Student: The target is a cupin domain-containing protein from Burkholderia: MTENSIPTTKPSDIFDLKTGIFNLLPKSGVVKVVNELPHEKNPIHFHENEETLLILEGSLKLYWQDQESELFVEAHPGEKIFLPKGIPHYSEAGDSGCFYLITDRFVE

The starting antibody Fv is: VH: EVQLVESGGGLVKPGGSLRLSCAASGYTFSSYMLHWVRQAPGKGLEWIGYIVPLSDTTHYNEKFKTRFTISVDKAKNSAYLQMNSLRAEDTAVYYCTRGNEDSRQLAYWGQGTLVTVSS VL: DIQMTQSPSSLSASVGDRVTITCRASEDISRFVAWYQQKPGKVPKLLIYDADNLETGVPSRFSGTGSGTDYTLTISSLQPEDVATYFCQQSWSFSATFGQGTKLEIK

Tutor: All the structures and binding effects we discuss are predicted by computation, not measured in a laboratory.

Student: Numbering each chain sequentially, with H: for heavy, L: for light and no prefix for the target, what comes of H:aspartate 102 to glycine with L:serine 30 to glycine?

Tutor: Predicted affinity rises, making this design the incumbent, the one we build on. H:102 only grazes Ile44 and His45 before and after, while L:Gly30 gives up serine's hydrogen bond to Lys41. New packing appears nearby: H:Ser103 against Phe46, L:Phe32 against Lys41, and L:Ser93 against Tyr90. Glycine's flexibility may let the loops settle, but neither mutation can be credited alone.

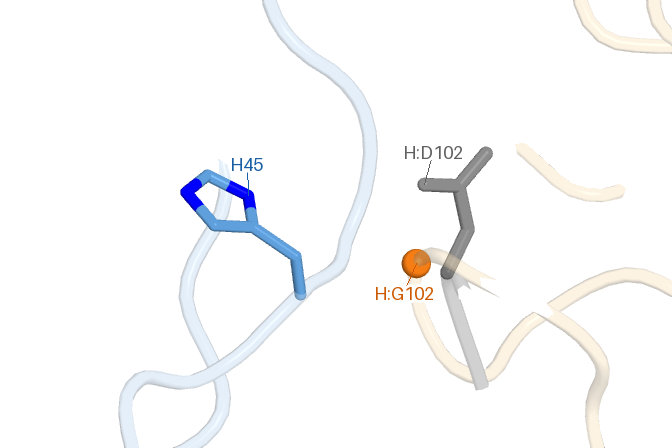
H:aspartate 102 to glycine near His45, with the old side chain gray, the new orange and the target blue. In every panel, a dashed line is a polar contact in that particular model; a bond that most other predictions lack is treated as absent in the text.

Student: What about L:phenylalanine 32 to isoleucine?

Tutor: That design is inferior by the score and is dropped. Isoleucine in CDR-L1 still touches Lys41 and Pro43, but contacts shift elsewhere, with H:Arg104 leaving Pro43 and H:Ser103 leaving Phe46. A flat ring probably suits the proline and lysine better than a branched chain does.

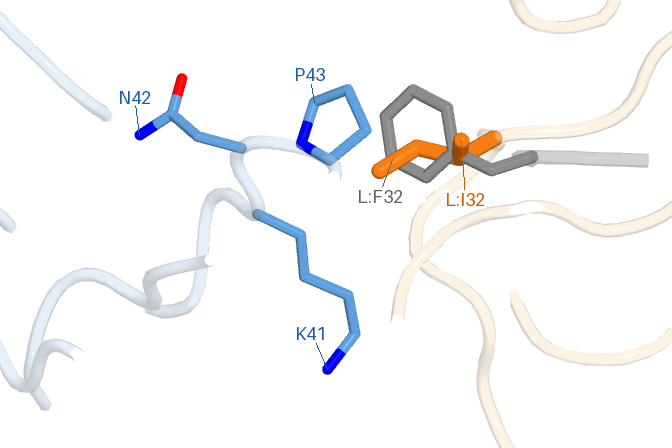
L:phenylalanine 32 to isoleucine beside Lys41, Asn42 and Pro43.

Student: And H:serine 31 to asparagine with L:phenylalanine 94 to methionine?

Tutor: Predicted affinity is about level, so the incumbent stays. H:Asn31 preserves the hydrogen bond to Glu48. L:Met94 loses Glu70 but covers most of the ring's patch, including Ile44, Trp64 and Tyr90, suggesting that a flexible hydrophobic chain can serve there.

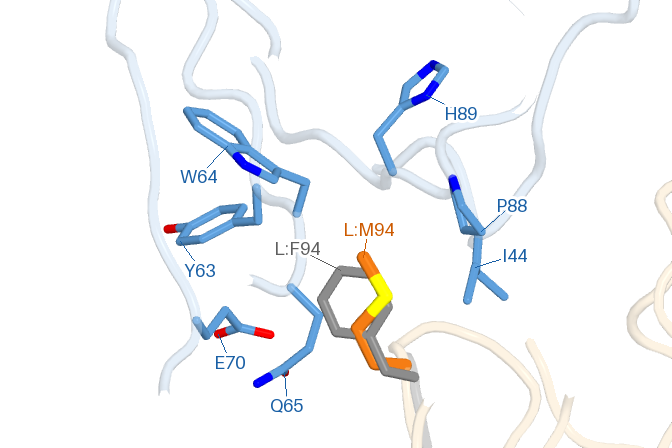
L:phenylalanine 94 to methionine amid Ile44, Trp64, Gln65, Glu70 and Pro88.

Student: How does L:tryptophan 92 to leucine fare?

Tutor: It is superior by the score and becomes the incumbent. This CDR-L3 residue lets go of Asn42 but still lies against Lys41, Pro43 and Tyr90, keeping its backbone hydrogen bond to Ile44. L:Phe94 now also reaches Tyr63, so shedding the bulky indole may help the loop fit.

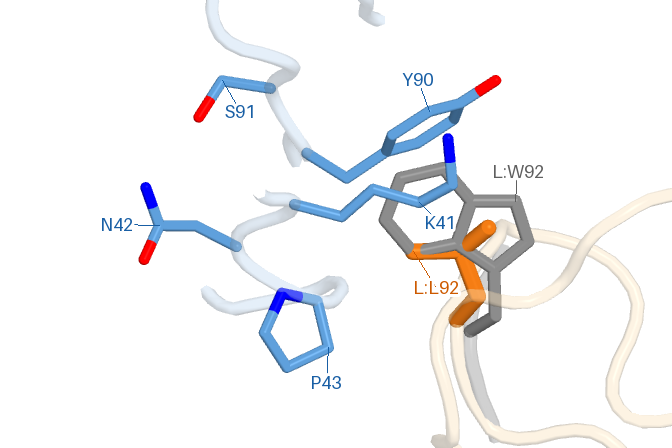
L:tryptophan 92 to leucine with Lys41, Asn42, Pro43 and Tyr90.

Student: What does H:threonine 57 to isoleucine do?

Tutor: The design roughly ties by the score and is not kept. In CDR-H2, isoleucine adds Ile87 to threonine's contact with Pro88. However, H:Val52 and H:Leu54 both lose Gly86, which may cancel the gain.

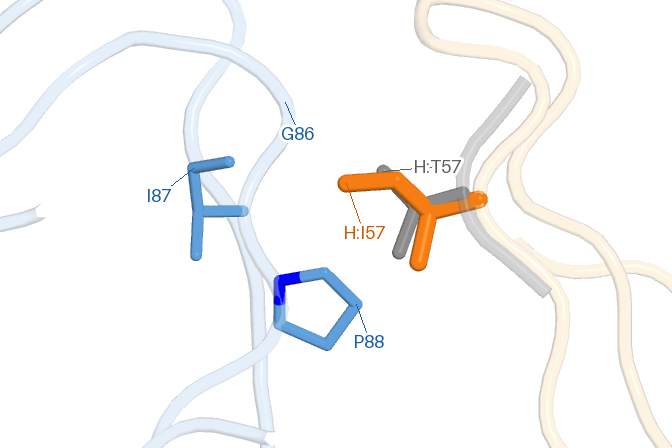
H:threonine 57 to isoleucine beside Gly86, Ile87 and Pro88.

Student: What about L:phenylalanine 32 to isoleucine on the present incumbent?

Tutor: Predicted affinity falls sharply, so phenylalanine stays. This time isoleucine holds Pro43 but loses Lys41, and L:Phe94 loses Tyr63. The ring may matter more now that L:92, which shares Lys41 and Pro43, is smaller.

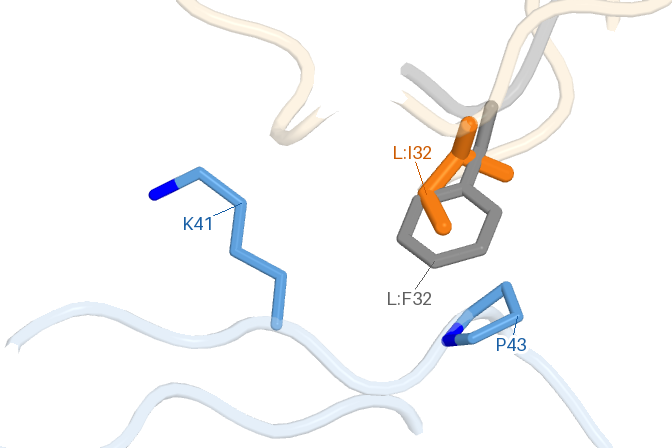
L:phenylalanine 32 to isoleucine next to Lys41 and Pro43.

Student: And L:leucine 92 to phenylalanine?

Tutor: Predicted affinity hardly moves, and leucine remains. Phenylalanine keeps leucine's packing and backbone bond and recovers Asn42. Tryptophan touches Asn42 too, so that contact seems to be worth little.

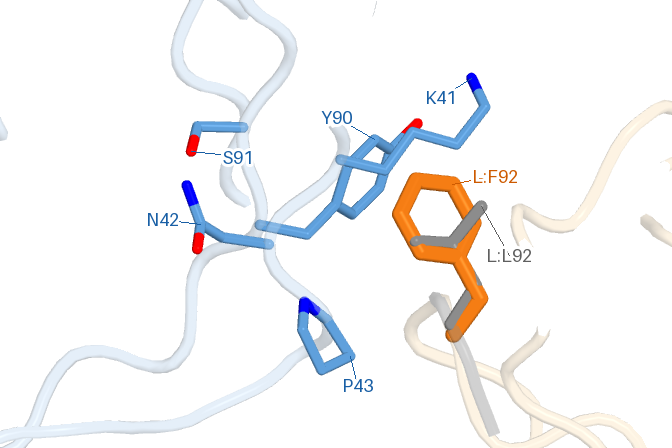
L:leucine 92 to phenylalanine among Lys41, Asn42, Pro43 and Tyr90.

Student: What follows from H:serine 30 to glutamate with H:leucine 54 to arginine?

Tutor: The design is far inferior by the score and is discarded. H:Arg54 trades leucine's packing against Glu48 and Gly86 for a salt bridge to Glu48, and H:Val52 loses Gly86. H:Glu30 skims Phe46, as serine does, but also brings a negative charge near Glu48. Lost packing or charge repulsion could be responsible.

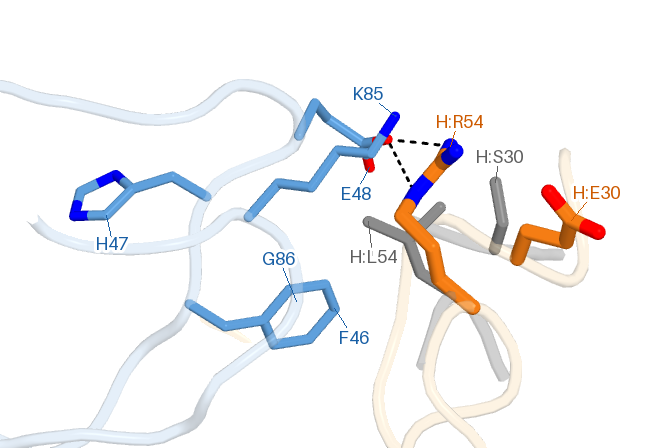
H:leucine 54 to arginine and H:serine 30 to glutamate, with Phe46, Glu48 and Gly86.

Student: And H:serine 30 to arginine alone?

Tutor: It is about equal by the score, leaving the incumbent in place. Arginine forms a salt bridge to Glu48, where serine scarcely meets the target. At the interface's edge, the cost of desolvating and ordering arginine may offset that attraction.

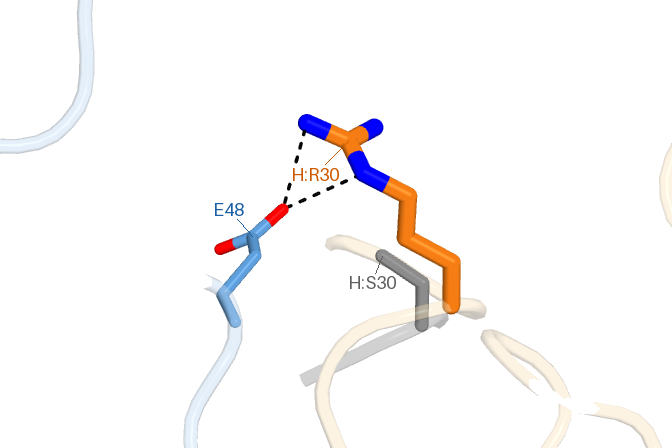
H:serine 30 to arginine near Glu48.

Student: How about H:methionine 33 to leucine with L:leucine 92 to glycine?

Tutor: Predicted affinity falls steeply, and neither mutation is kept. No reliable bound arrangement emerges, so there are no new contacts to read. In the incumbent, H:Met33 rests against Ile44, Phe46 and Pro88, and L:Leu92 against Lys41, Pro43 and Tyr90. Disturbing either patch might explain the loss.

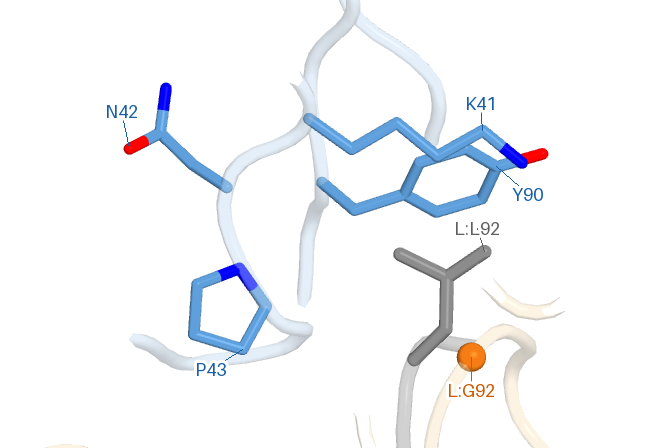
L:leucine 92 to glycine, shown with Lys41, Asn42, Pro43 and Tyr90.

Student: What happens with H:arginine 104 to asparagine?

Tutor: Predicted affinity rises, and this is the new incumbent. The CDR-H3 residue keeps Ile44 and gives up Pro43, so contacts alone do not explain the gain. Perhaps a long, charged side chain is costly beside these nonpolar residues.

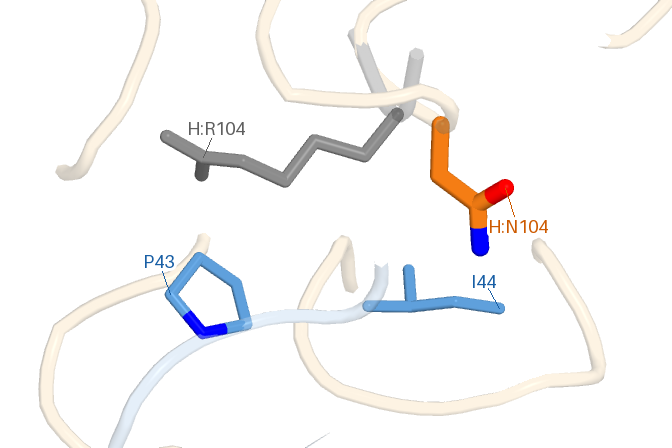
H:arginine 104 to asparagine beside Pro43 and Ile44.

Student: What of H:threonine 57 to isoleucine with H:serine 103 to glycine?

Tutor: By the score it is about even, so the incumbent stands. H:Ile57 again adds Ile87, while L:Phe94 loses Pro88. H:Ser103 only brushes Ile44, His45 and Phe46, and glycine still brushes Ile44, so little seems to be at stake there.

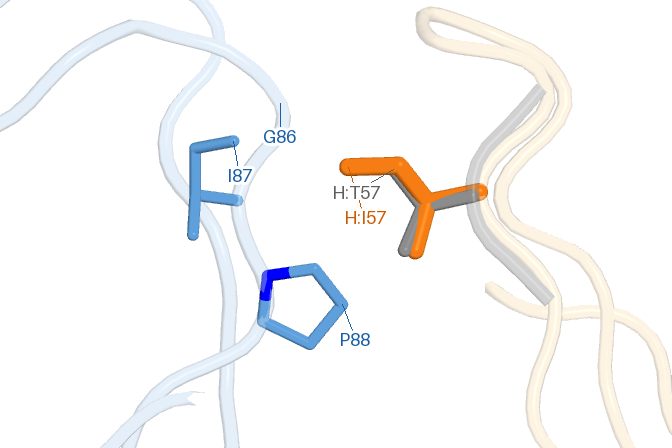
H:threonine 57 to isoleucine with Gly86, Ile87 and Pro88.

Student: And H:threonine 57 to isoleucine with L:serine 91 to alanine?

Tutor: Predicted affinity is essentially unchanged, and neither is carried forward. L:91 stays at the fringe of Pro43 and Ile44. H:Ile57 gains Ile87, but H:Val52 loses Gly86 and L:Phe94 loses His89. Reaching Ile87 brings no net benefit in any of these settings.

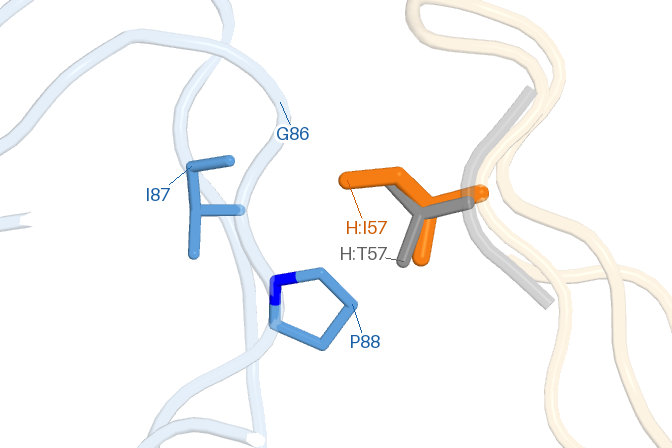
H:threonine 57 to isoleucine alongside Gly86, Ile87 and Pro88.

Student: What about H:serine 31 to isoleucine with H:valine 52 to leucine?

Tutor: This design is much inferior by the score and is set aside. H:Ile31 touches Glu48 but cannot make serine's hydrogen bond. H:Leu52 keeps valine's partners, Phe46, Gly86 and Pro88, while H:Leu54 loses Glu48 and L:Phe94 loses Pro88. The missing bond, crowding from leucine, or both may be the cause.

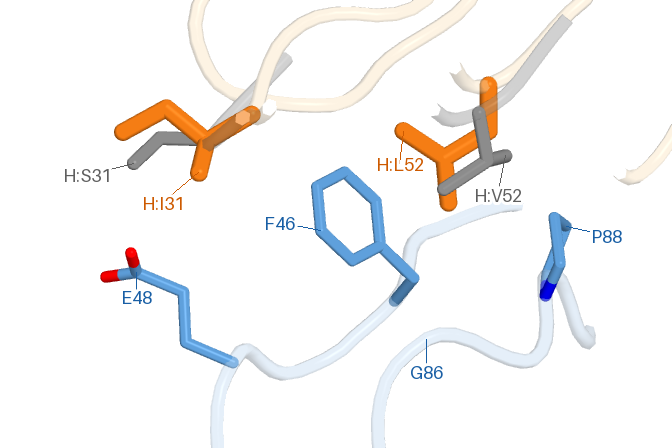
H:valine 52 to leucine and H:serine 31 to isoleucine, with Phe46, Glu48, Gly86 and Pro88.

Student: How does L:phenylalanine 94 to tyrosine do?

Tutor: Predicted affinity falls, so phenylalanine is retained. Tyrosine gains hydrogen bonds to Glu70 and the Trp64 backbone, but loses Tyr63, Pro88 and His89. Accommodating the hydroxyl probably shifts the ring, costing more than the bonds repay.

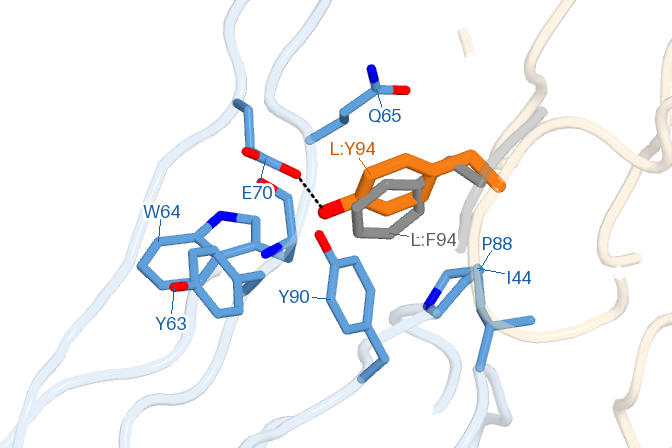
L:phenylalanine 94 to tyrosine amid Tyr63, Trp64, Glu70 and Pro88.

Student: And H:asparagine 104 to glutamine?

Tutor: The two are comparable by the score, and asparagine stays. Both neutral amides sit against Ile44, consistent with arginine's charge or greater size being the drawback.

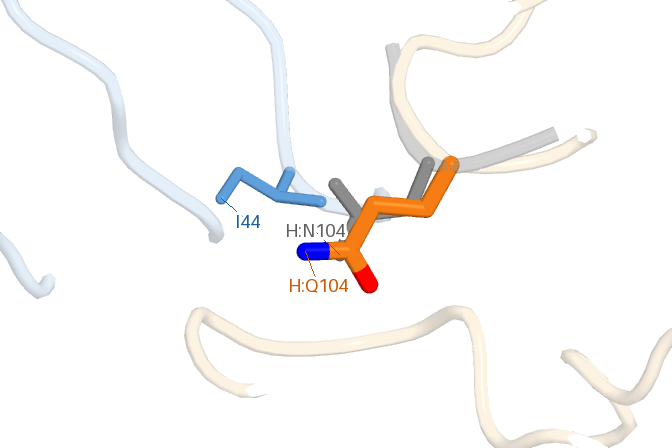
H:asparagine 104 to glutamine next to Ile44.

Student: What comes of H:phenylalanine 29 to isoleucine?

Tutor: It is inferior by the score and is not adopted. Neither residue touches the target consistently, so contacts offer no explanation. The ring may support CDR-H1 from within.

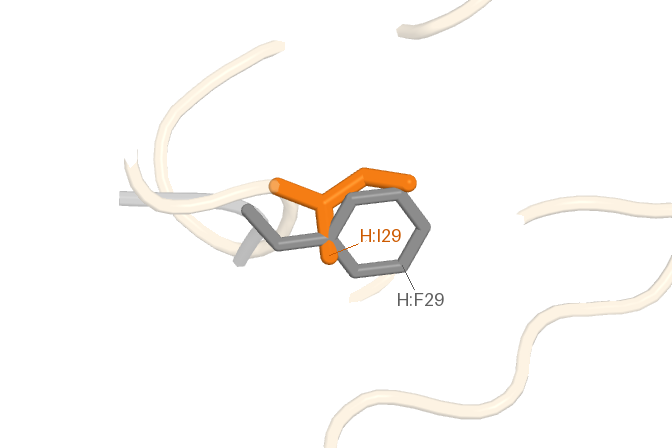
H:phenylalanine 29 to isoleucine, with no target residue close enough to draw.

Student: Which design is best overall?

Tutor: The incumbent carrying H:Gly102, H:Asn104, L:Gly30 and L:Leu92, which is far superior to the start by the score: VH: EVQLVESGGGLVKPGGSLRLSCAASGYTFSSYMLHWVRQAPGKGLEWIGYIVPLSDTTHYNEKFKTRFTISVDKAKNSAYLQMNSLRAEDTAVYYCTRGNEGSNQLAYWGQGTLVTVSS VL: DIQMTQSPSSLSASVGDRVTITCRASEDIGRFVAWYQQKPGKVPKLLIYDADNLETGVPSRFSGTGSGTDYTLTISSLQPEDVATYFCQQSLSFSATFGQGTKLEIK

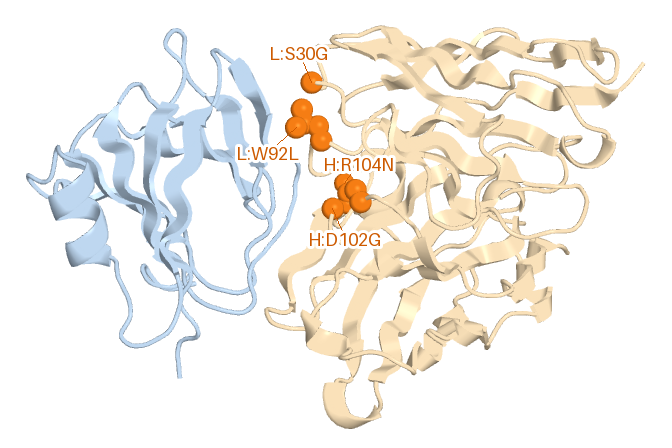
The final complex, with the target pale blue, the binder pale orange and side chains that differ from the start as orange spheres.

Student: What does this target want from a binder?

Tutor: The predictions favor well-fitted nonpolar packing. In the light chain, that means a ring at L:32 against Lys41 and Pro43, and leucine or phenylalanine at L:92, with its backbone bonded to Ile44. L:94 suits phenylalanine, or perhaps methionine, across the patch around Ile44, Trp64 and Tyr90.

In the heavy chain, they favor a hydrogen bond donor at H:31 for Glu48 and a neutral amide at H:104. They also support keeping H:Met33, H:Val52 and H:Leu54 around Phe46, and glycines at H:102 and L:30, though that evidence comes only from paired mutations.

They argue against tryptophan at L:92, arginine at H:104, and isoleucine at L:32 or H:29. Designs that trade packing for a new hydrogen bond or salt bridge also lose predicted affinity.